# Minibinder design against Desulfoluna 2-phospho-L-lactate guanylyltransferase

Target sequence: MPLIILFVKAPEPGKVKTRLAARLGNAMALDLYRHFVETSLARLAPLGPVRIAYTPDNRKEFMEDWLPGHPEMRPQRGDDLGQRMENALMEAFSDGHDKAVVIGGDIPDLPEDRIRGAFRELNTHDMVVVPVSDGGYCLVGARRGTLLAPVFDKMRWSCSSVTEETVRRAKAQGITLRLLDGWHDIDTADDLLAFVRRHKRRADVPALYRDAIRRLSDGDGDCPRGDGRGHGDAGEAPRP

Starting binder sequence: MAAFRSAEAFLSNPRFREALDRYAERSGSSGSSSAEEDDDDDDLFDALLDVIEEMLNDEEDGPGALLFLIDLAFAPQ

Predicted complex (target, then binder):
Amino acid sequence: MPLIILFVKAPEPGKVKTRLAARLGNAMALDLYRHFVETSLARLAPLGPVRIAYTPDNRKEFMEDWLPGHPEMRPQRGDDLGQRMENALMEAFSDGHDKAVVIGGDIPDLPEDRIRGAFRELNTHDMVVVPVSDGGYCLVGARRGTLLAPVFDKMRWSCSSVTEETVRRAKAQGITLRLLDGWHDIDTADDLLAFVRRHKRRADVPALYRDAIRRLSDGDGDCPRGDGRGHGDAGEAPRP
Amino acid sequence: MAAFRSAEAFLSNPRFREALDRYAERSGSSGSSSAEEDDDDDDLFDALLDVIEEMLNDEEDGPGALLFLIDLAFAPQ
Repeated sequence: MPLIILFVKAPEPGKVKTRLAARLGNAMALDLYRHFVETSLARLAPLGPVRIAYTPDNRKEFMEDWLPGHPEMRPQRGDDLGQRMENALMEAFSDGHDKAVVIGGDIPDLPEDRIRGAFRELNTHDMVVVPVSDGGYCLVGARRGTLLAPVFDKMRWSCSSVTEETVRRAKAQGITLRLLDGWHDIDTADDLLAFVRRHKRRADVPALYRDAIRRLSDGDGDCPRGDGRGHGDAGEAPRP
Repeated sequence: MAAFRSAEAFLSNPRFREALDRYAERSGSSGSSSAEEDDDDDDLFDALLDVIEEMLNDEEDGPGALLFLIDLAFAPQ
């Protein structure tokens, strides 16, 4: 039975979304991070069992207070991200899961078909990775029996070569690894803008703003103008 | 999420108006085809996002634009 493991930091000031927090203040950055995690949980739930792996490990009560009724939470264990991912995957296998994936909490729109595809690839590959453009990955999965320590040990996790190095180490160990099409995490304002562009053209969003944009395009300028036939103020959007 | 702002407050920002006016003059491509109403909605949304992008890097308007972008991203359907 496959398991989804969502890595979550307990939302504490200065510990989450620090680049966005520098622009928004800690309170709003915390609200945003909580929203990312809650959105992820809602989208992951229909795909299979979900385990929250939280950090720091002494925040059990905080996590239970924030997400009451979530069926399974475990502390992350390990000194660095590699040890924590290895231990989370190995814990899933020890609990009887034959496949597991680790997903970051700041990718609220990771496509469901990417996650389903990851589990399909683990039928015939030892590992699976969904890369992100900064050189890391937002999903890493493995099947039971995979020797993970040599792949993750002493990795420099803040480096743009993390995915490349993971692939290289897997190959050196005879571990079959499938690299799936990449995705995007949300860390900066530009990432958030890109997120909105991808979820884009909801019919109600353009309608909400049509009137305001049309009024601004109409500005007062001059009246004695060559006449344009079409008019640009059709269908004013209601206000929110 | 009470922390997110309404779009109406942002749309009343005079600097949003200035940015949109510059965008409309530069673009000129708003020569909209009345034959394609779906294109008009997409064009307006793209224009909104382009204005937000321009404002994100402005020291005075950037924080407001970012808060509005969050509201837009996570507003209920």

All structures and binding effects here are computed predictions, not measurements.

## Trial 1

D46W/E53M/L56E is predicted to destabilize the complex severely. In the starting design, binder helix 3 forms salt bridges from Asp46 to target Arg201 and from Glu53 to target Arg197, while Leu56 rests on target Ala189. The edits remove both acids and put a charge on that nonpolar contact. The variant cannot be placed reliably, so their separate effects are unclear.

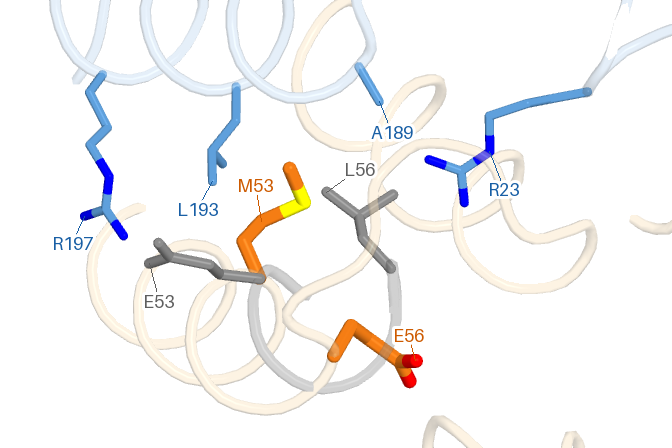
L56E and E53M overlaid on the earlier pose near target Arg23, Ala189, Leu193 and Arg197, with old side chains gray, new ones orange and target residues blue. Throughout, dashed lines are the polar contacts of just the one model drawn; a bond that most other predictions lack is treated as absent in the text.

## Trial 2

D38Q/L49M/F74M is predicted to strengthen binding greatly and becomes the incumbent. Binder Met49 keeps the leucine's contacts with target Leu193 and Arg197, loses Val196 and adds a backbone hydrogen bond to Arg197. In helix 4, Met74 keeps target Leu32 and His35, trading Phe36 and Phe195 for Asp31. Position 38 has no lasting contact either way.

The pose shifts, bringing binder Leu11 against target Ile213 and Leu216, and binder Phe16 against Tyr209. Flexible methionines may allow this fit, though neither is tested alone.

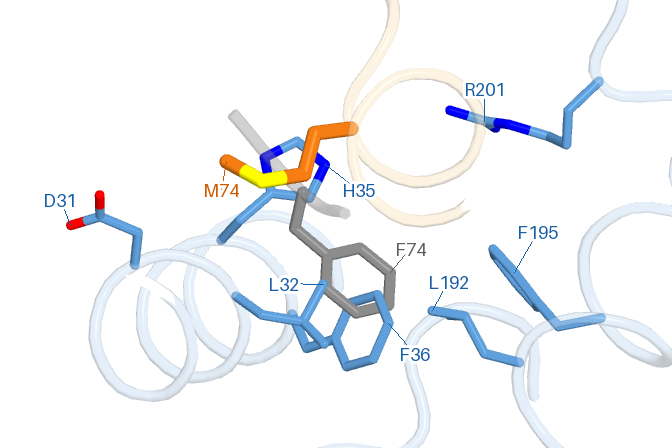
F74M among target Asp31, Leu32, His35, Phe36 and Phe195.

## Trial 3

For L69I/A73L, the predicted effect is strongly negative. Binder Leu69, in helix 4, sits against target Leu192, Leu193 and Val196; isoleucine leaves all three for Tyr209. Position 73 moves from target Phe195 to Val196 and His199 as the pose shifts. Branching near the backbone at 69 or extra bulk at 73 may keep the helix from seating.

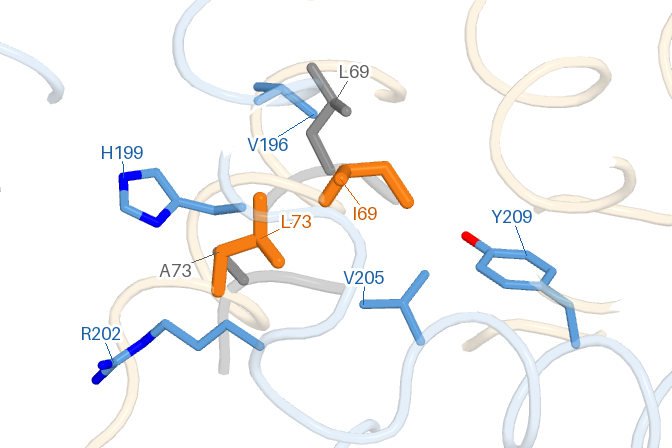
A73L and L69I near target Val196, His199, Arg202 and Tyr209, with the old binder overlaid on the new pose.

## Trial 4

F4S/A24L/D41A is predicted to weaken binding sharply. Serine in helix 1 loses the contacts of binder Phe4 with target Leu216 and Asp220, and Ala41 gives up a marginal one with Arg202. Binder Leu24 reaches beyond target Pro206 to Tyr209 and Arg210, but the pose shifts and binder Leu11 and Phe16 leave Tyr209. The larger side chain may displace them.

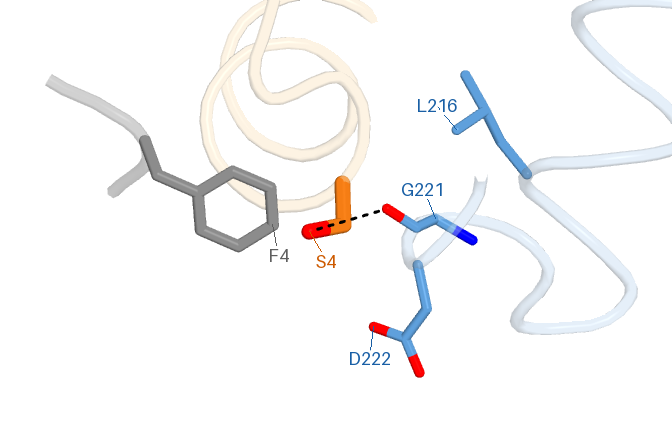
F4S near target Leu216, Gly221 and Asp222, with the old binder overlaid on the new pose.

## Trial 5

F4S/M49A is predicted to destabilize the complex badly. Both edits shorten hydrophobic binder side chains: Phe4, which meets target Leu216, and Met49, which lies along Leu193 and Arg197. No dependable binding arrangement emerges, so lost nonpolar burial is only a plausible explanation.

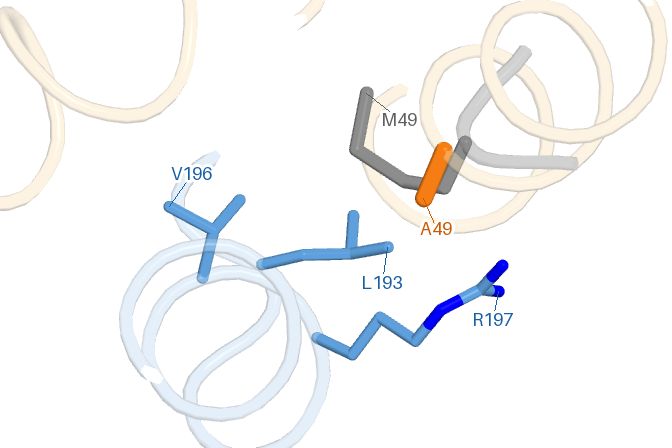
M49A overlaid on the earlier pose beside target Leu193, Val196 and Arg197.

## Trial 6

The predicted effect of L66M/L69V/M74L is negative. Binder Met66 exchanges target Arg23 for Leu192, the shorter Val69 no longer reaches Val196, and Leu74 loses Asp31. All three positions stay hydrophobic, which suggests that length and shape also matter along helix 4.

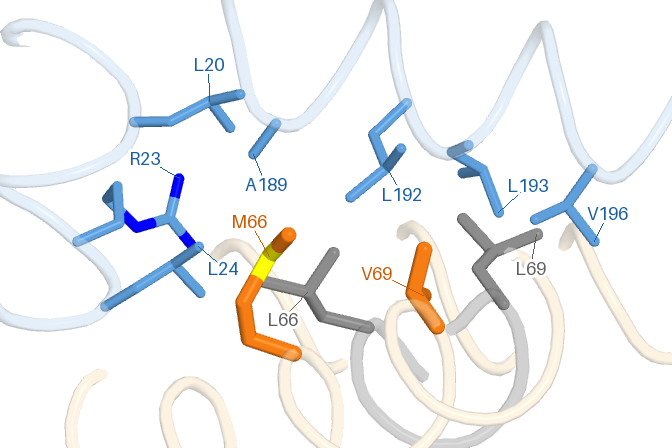
L66M and L69V near target Arg23, Leu24, Ala189, Leu192, Leu193 and Val196.

## Trial 7

E8M/L67A/L69F is predicted to weaken binding substantially. Binder Met8 only grazes target Ala212, and Ala67 settles against Met28, which the leucine merely brushed. Phe69 keeps target Val196 but swaps Leu192 and Leu193 for Tyr209 in a shifted pose. The rigid ring may fit poorly where leucine sat.

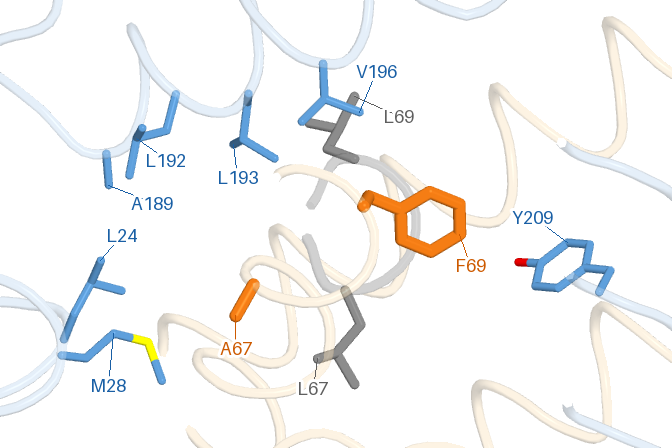
L69F and L67A near target Leu24, Met28, Leu192, Leu193, Val196 and Tyr209.

## Trial 8

With F4L/L48E/L69M, the predicted effect is markedly negative. Binder Leu4 loses target Leu216 and Asp220, Glu48 brings a charge against nonpolar Ile213, and Met69 retains only Val196. The pose moves, and binder Phe16 and Leu20 come off target Tyr209. Hydrophobic contact thins at several sites, any of which could matter.

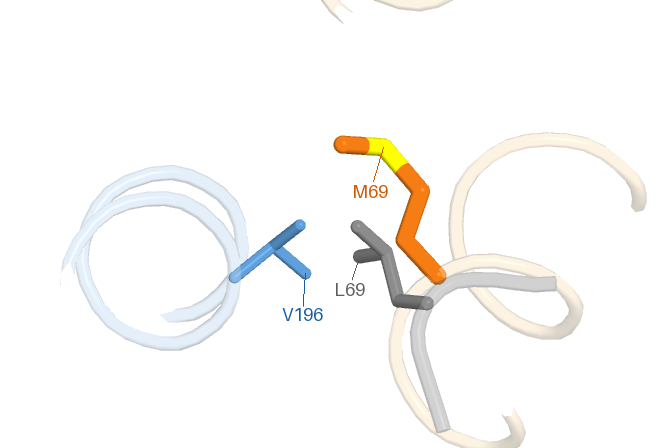
L69M beside target Val196, with the old binder overlaid on the new pose.

## Trial 9

S6I/A7T is predicted to stabilize the complex and is carried forward as the incumbent. Neither new helix 1 residue touches the target consistently, and position 7 loses its contact with target Leu216. Elsewhere, binder Asp71 gains a hydrogen bond and close contact with target Tyr209, while binder Tyr23 leaves Val205. Local contacts do not explain the gain, which may be indirect.

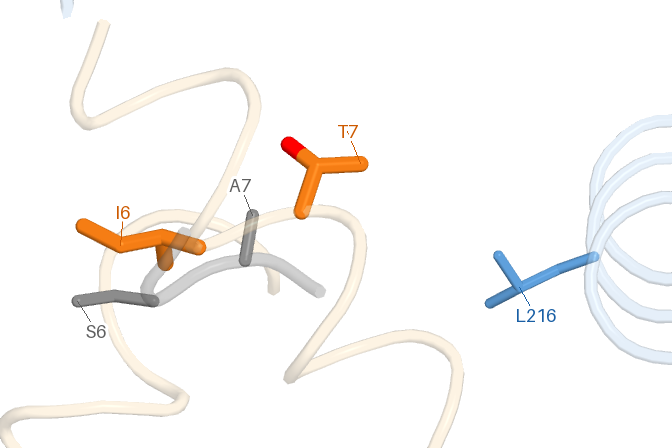
A7T and S6I with target Leu216.

## Trial 10

I52L/L67Q/A75S is predicted to weaken binding. Binder Leu52 skims target Leu193, Gln67 keeps only a faint contact with Met28, and Ser75 drifts from Arg201 and Val205 toward Asp204 and Leu208. These contacts are all marginal and give no clear reason for the loss.

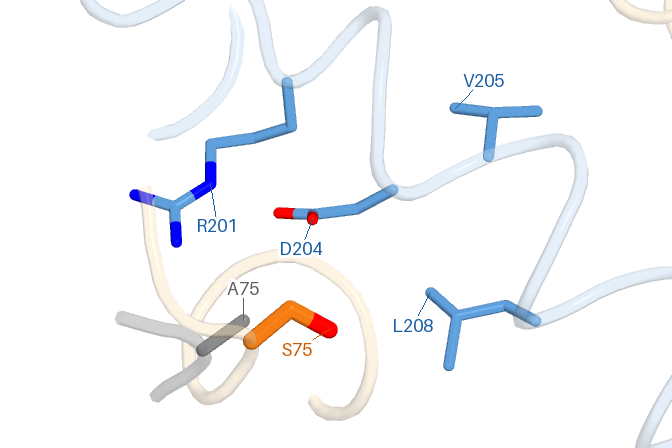
A75S near target Arg201, Asp204, Val205 and Leu208.

## Trial 11

For L67Q/D71L, the predicted effect is negative. Binder Gln67 lies closer against target Leu24 and Met28, but Leu71 cannot replace the aspartate's hydrogen bond to Tyr209 and holds no stable contact. As the pose shifts, binder Leu11 also loses target Tyr209 and Ile213. The polar link may help position the binder.

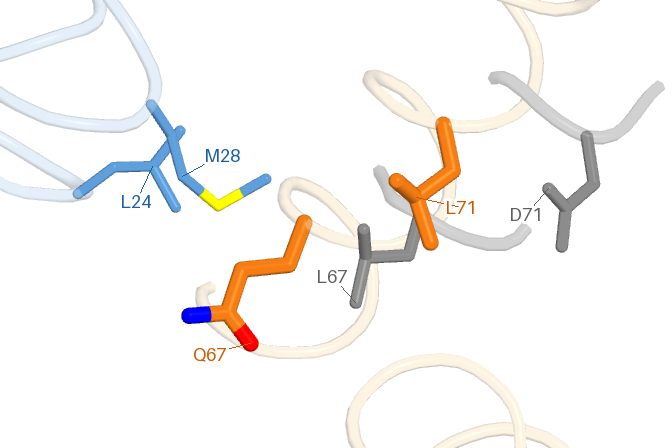
L67Q and D71L with target Leu24 and Met28, the old binder overlaid on the new pose.

## Trial 12

R5E/L56I/D71L is predicted to destabilize the complex. Binder position 5 stays off the target. Ile56 preserves the backbone hydrogen bond to target Arg23 while moving from Leu193 to Ala189. Leu71 again gives up Tyr209, consistent with a useful role for Asp71, although the other edits may contribute.

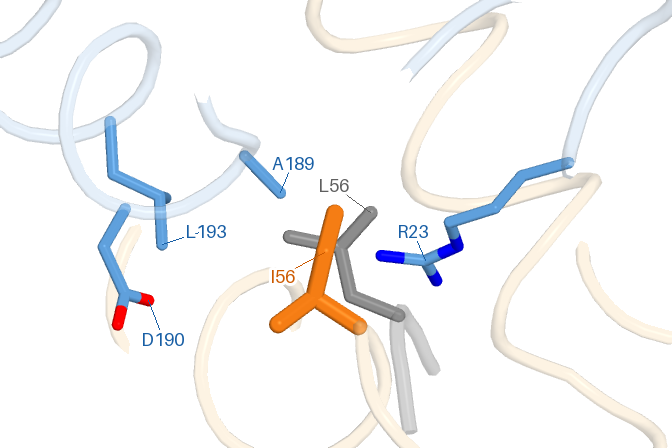
L56I near target Arg23, Ala189, Asp190 and Leu193.

## Trial 13

L56I/P63Q/A75S is predicted to weaken binding. Binder Gln63 adds a hydrogen bond to the backbone of target Arg23, but Ile56 loses Leu193 and Ser75 only brushes Leu208 in the shifted pose. An exposed hydrogen bond competes with water and may not repay the lost hydrophobic contact.

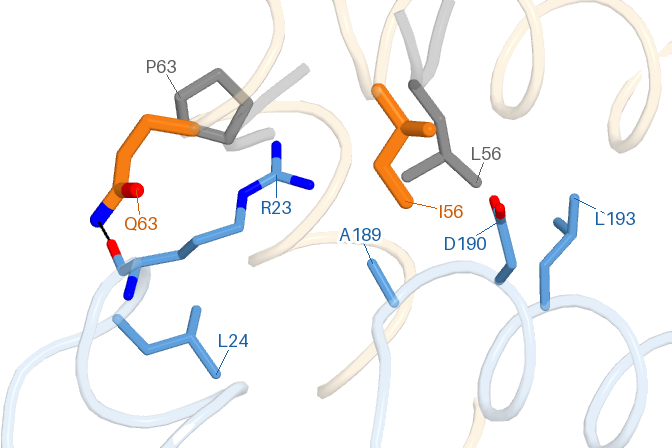
L56I and P63Q near target Arg23, Leu24, Ala189 and Leu193.

## Trial 14

The predicted effect of R5E/E8A/P76L is negative. Contacts at binder positions 5 and 8 hardly change. In the tail, Pro76 only grazed target Arg202, whereas leucine lies against Phe195, His199, Arg202 and Ala203, and the pose shifts. These added contacts do not account for the decline.

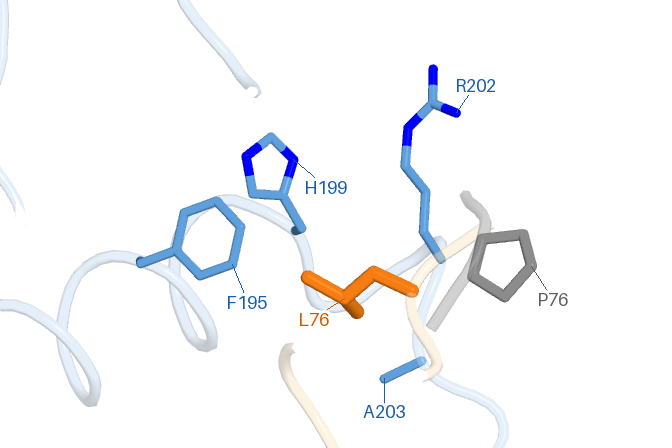
P76L near target Phe195, His199, Arg202 and Ala203, with the old binder overlaid on the new pose.

## Trial 15

L48M/I70V is predicted to destabilize the complex considerably. Binder position 48 has no persistent contact before or after. Ile70 spans target Leu24, Met28, Leu32 and Leu192; valine keeps only Leu192 and moves toward Phe195 and Val196 as the pose changes. Isoleucine's extra carbon may be needed to fill this pocket, though Met48 could act indirectly.

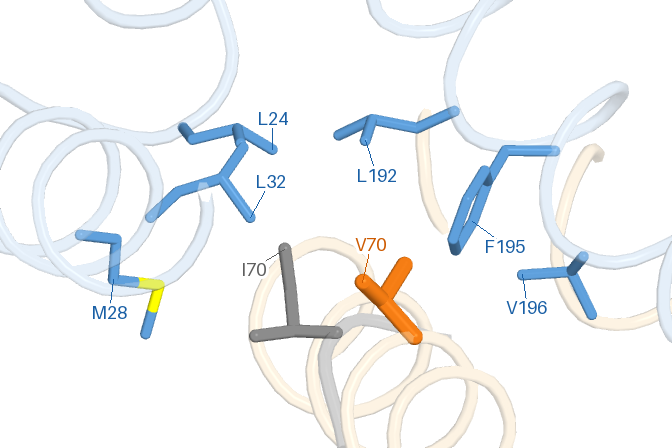
I70V among target Leu24, Met28, Leu32, Leu192, Phe195 and Val196.

## Trial 16

L56Y/P76S is predicted to weaken binding. Binder Tyr56 keeps target Arg23 and Leu193, adding Ala189 and a hydrogen bond to Asp190, while Ser76 remains peripheral. However, binder Glu53 now sits near the like charge of target Asp190, and Met49 loses its backbone hydrogen bond to Arg197. These costs may outweigh the tyrosine's gains.

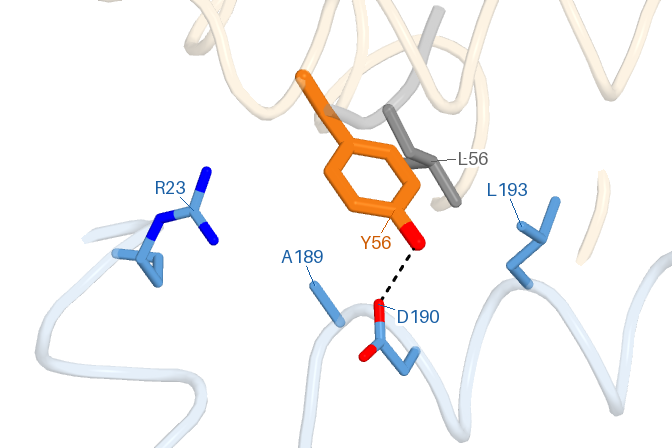
L56Y near target Arg23, Ala189, Asp190 and Leu193.

## Trial 17

For F4R/D50L/E53Y, the predicted effect is severely negative. Binder Phe4 has no steady contact in this incumbent, but Asp50 and Glu53 both form salt bridges with target Arg197. The variant has no trustworthy placement; removing both of the arginine's acidic partners is a likely cause.

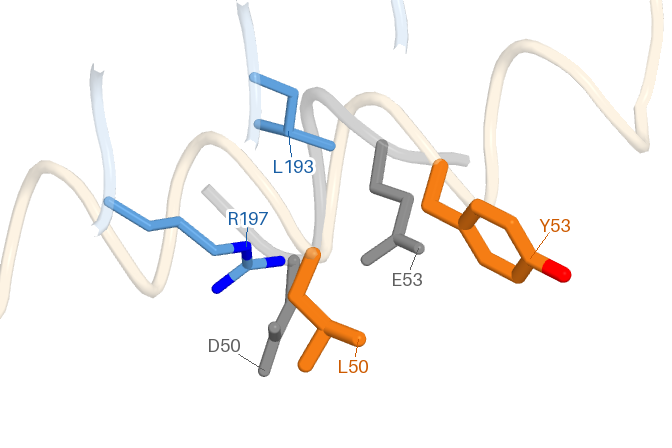
E53Y and D50L overlaid on the earlier pose beside target Leu193 and Arg197.

## Trial 18

D46R/E53K/L69M is predicted to weaken binding greatly. The charge reversals break the salt bridges from binder Asp46 to target Lys200 and from Glu53 to Arg197, although Lys53 finds Asp190. The pose shifts, and Met69 again keeps Val196 while losing Leu192 and Leu193. Both charge matching and hydrophobic fit appear to suffer.

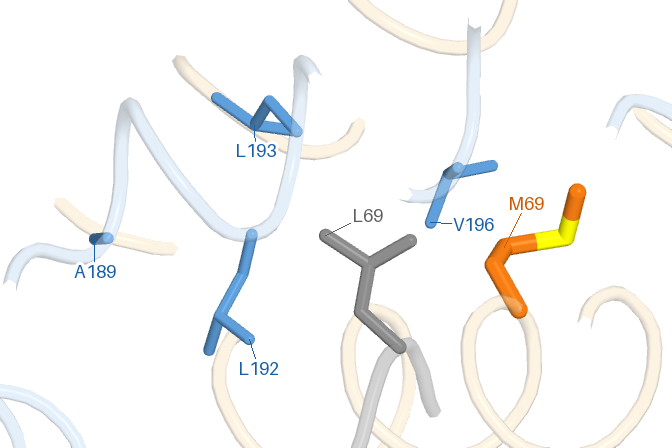
L69M near target Ala189, Leu192, Leu193 and Val196.

## The best design and what the target favors

The best design is the trial 9 incumbent, carrying S6I/A7T/D38Q/L49M/F74M. It is predicted to bind much more strongly than the start, with a confidently modelled interface.

Final binder sequence: MAAFRITEAFLSNPRFREALDRYAERSGSSGSSSAEEQDDDDDLFDALMDVIEEMLNDEEDGPGALLFLIDLAMAPQ

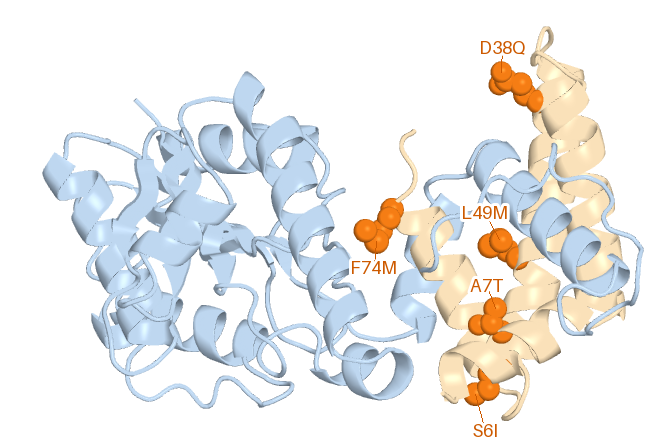
The final complex, with the target pale blue, the binder pale orange and the side chains that differ from the start as orange spheres.

The predictions favor a closely fitted hydrophobic face on binder helix 4: Leu66 against target Leu24 and Ala189, Leu69 against Leu192, Leu193 and Val196, Ile70 between Leu24, Met28, Leu32 and Leu192, and flexible Met74 beside Leu32 and His35. Every variant replacing Leu69 fares worse, though each carries other edits.

On binder helix 3, they favor acids at 46, 50 and 53 facing target Lys200 and Arg197, with Met49 and Leu56 covering Leu193. Target Tyr209 and Ile213 are covered by nonpolar groups from binder Leu11 and Phe16, and binder Asp71 supplies a hydrogen bond to Tyr209.

The predictions disfavor removing or reversing those acids, shortening the side chains at 49 and 70, and reshaping position 69. Extra contacts at 56, 63 or 76 bring no net gain in the combinations tried. Because the edits all come in groups, these preferences for individual residues remain inferences.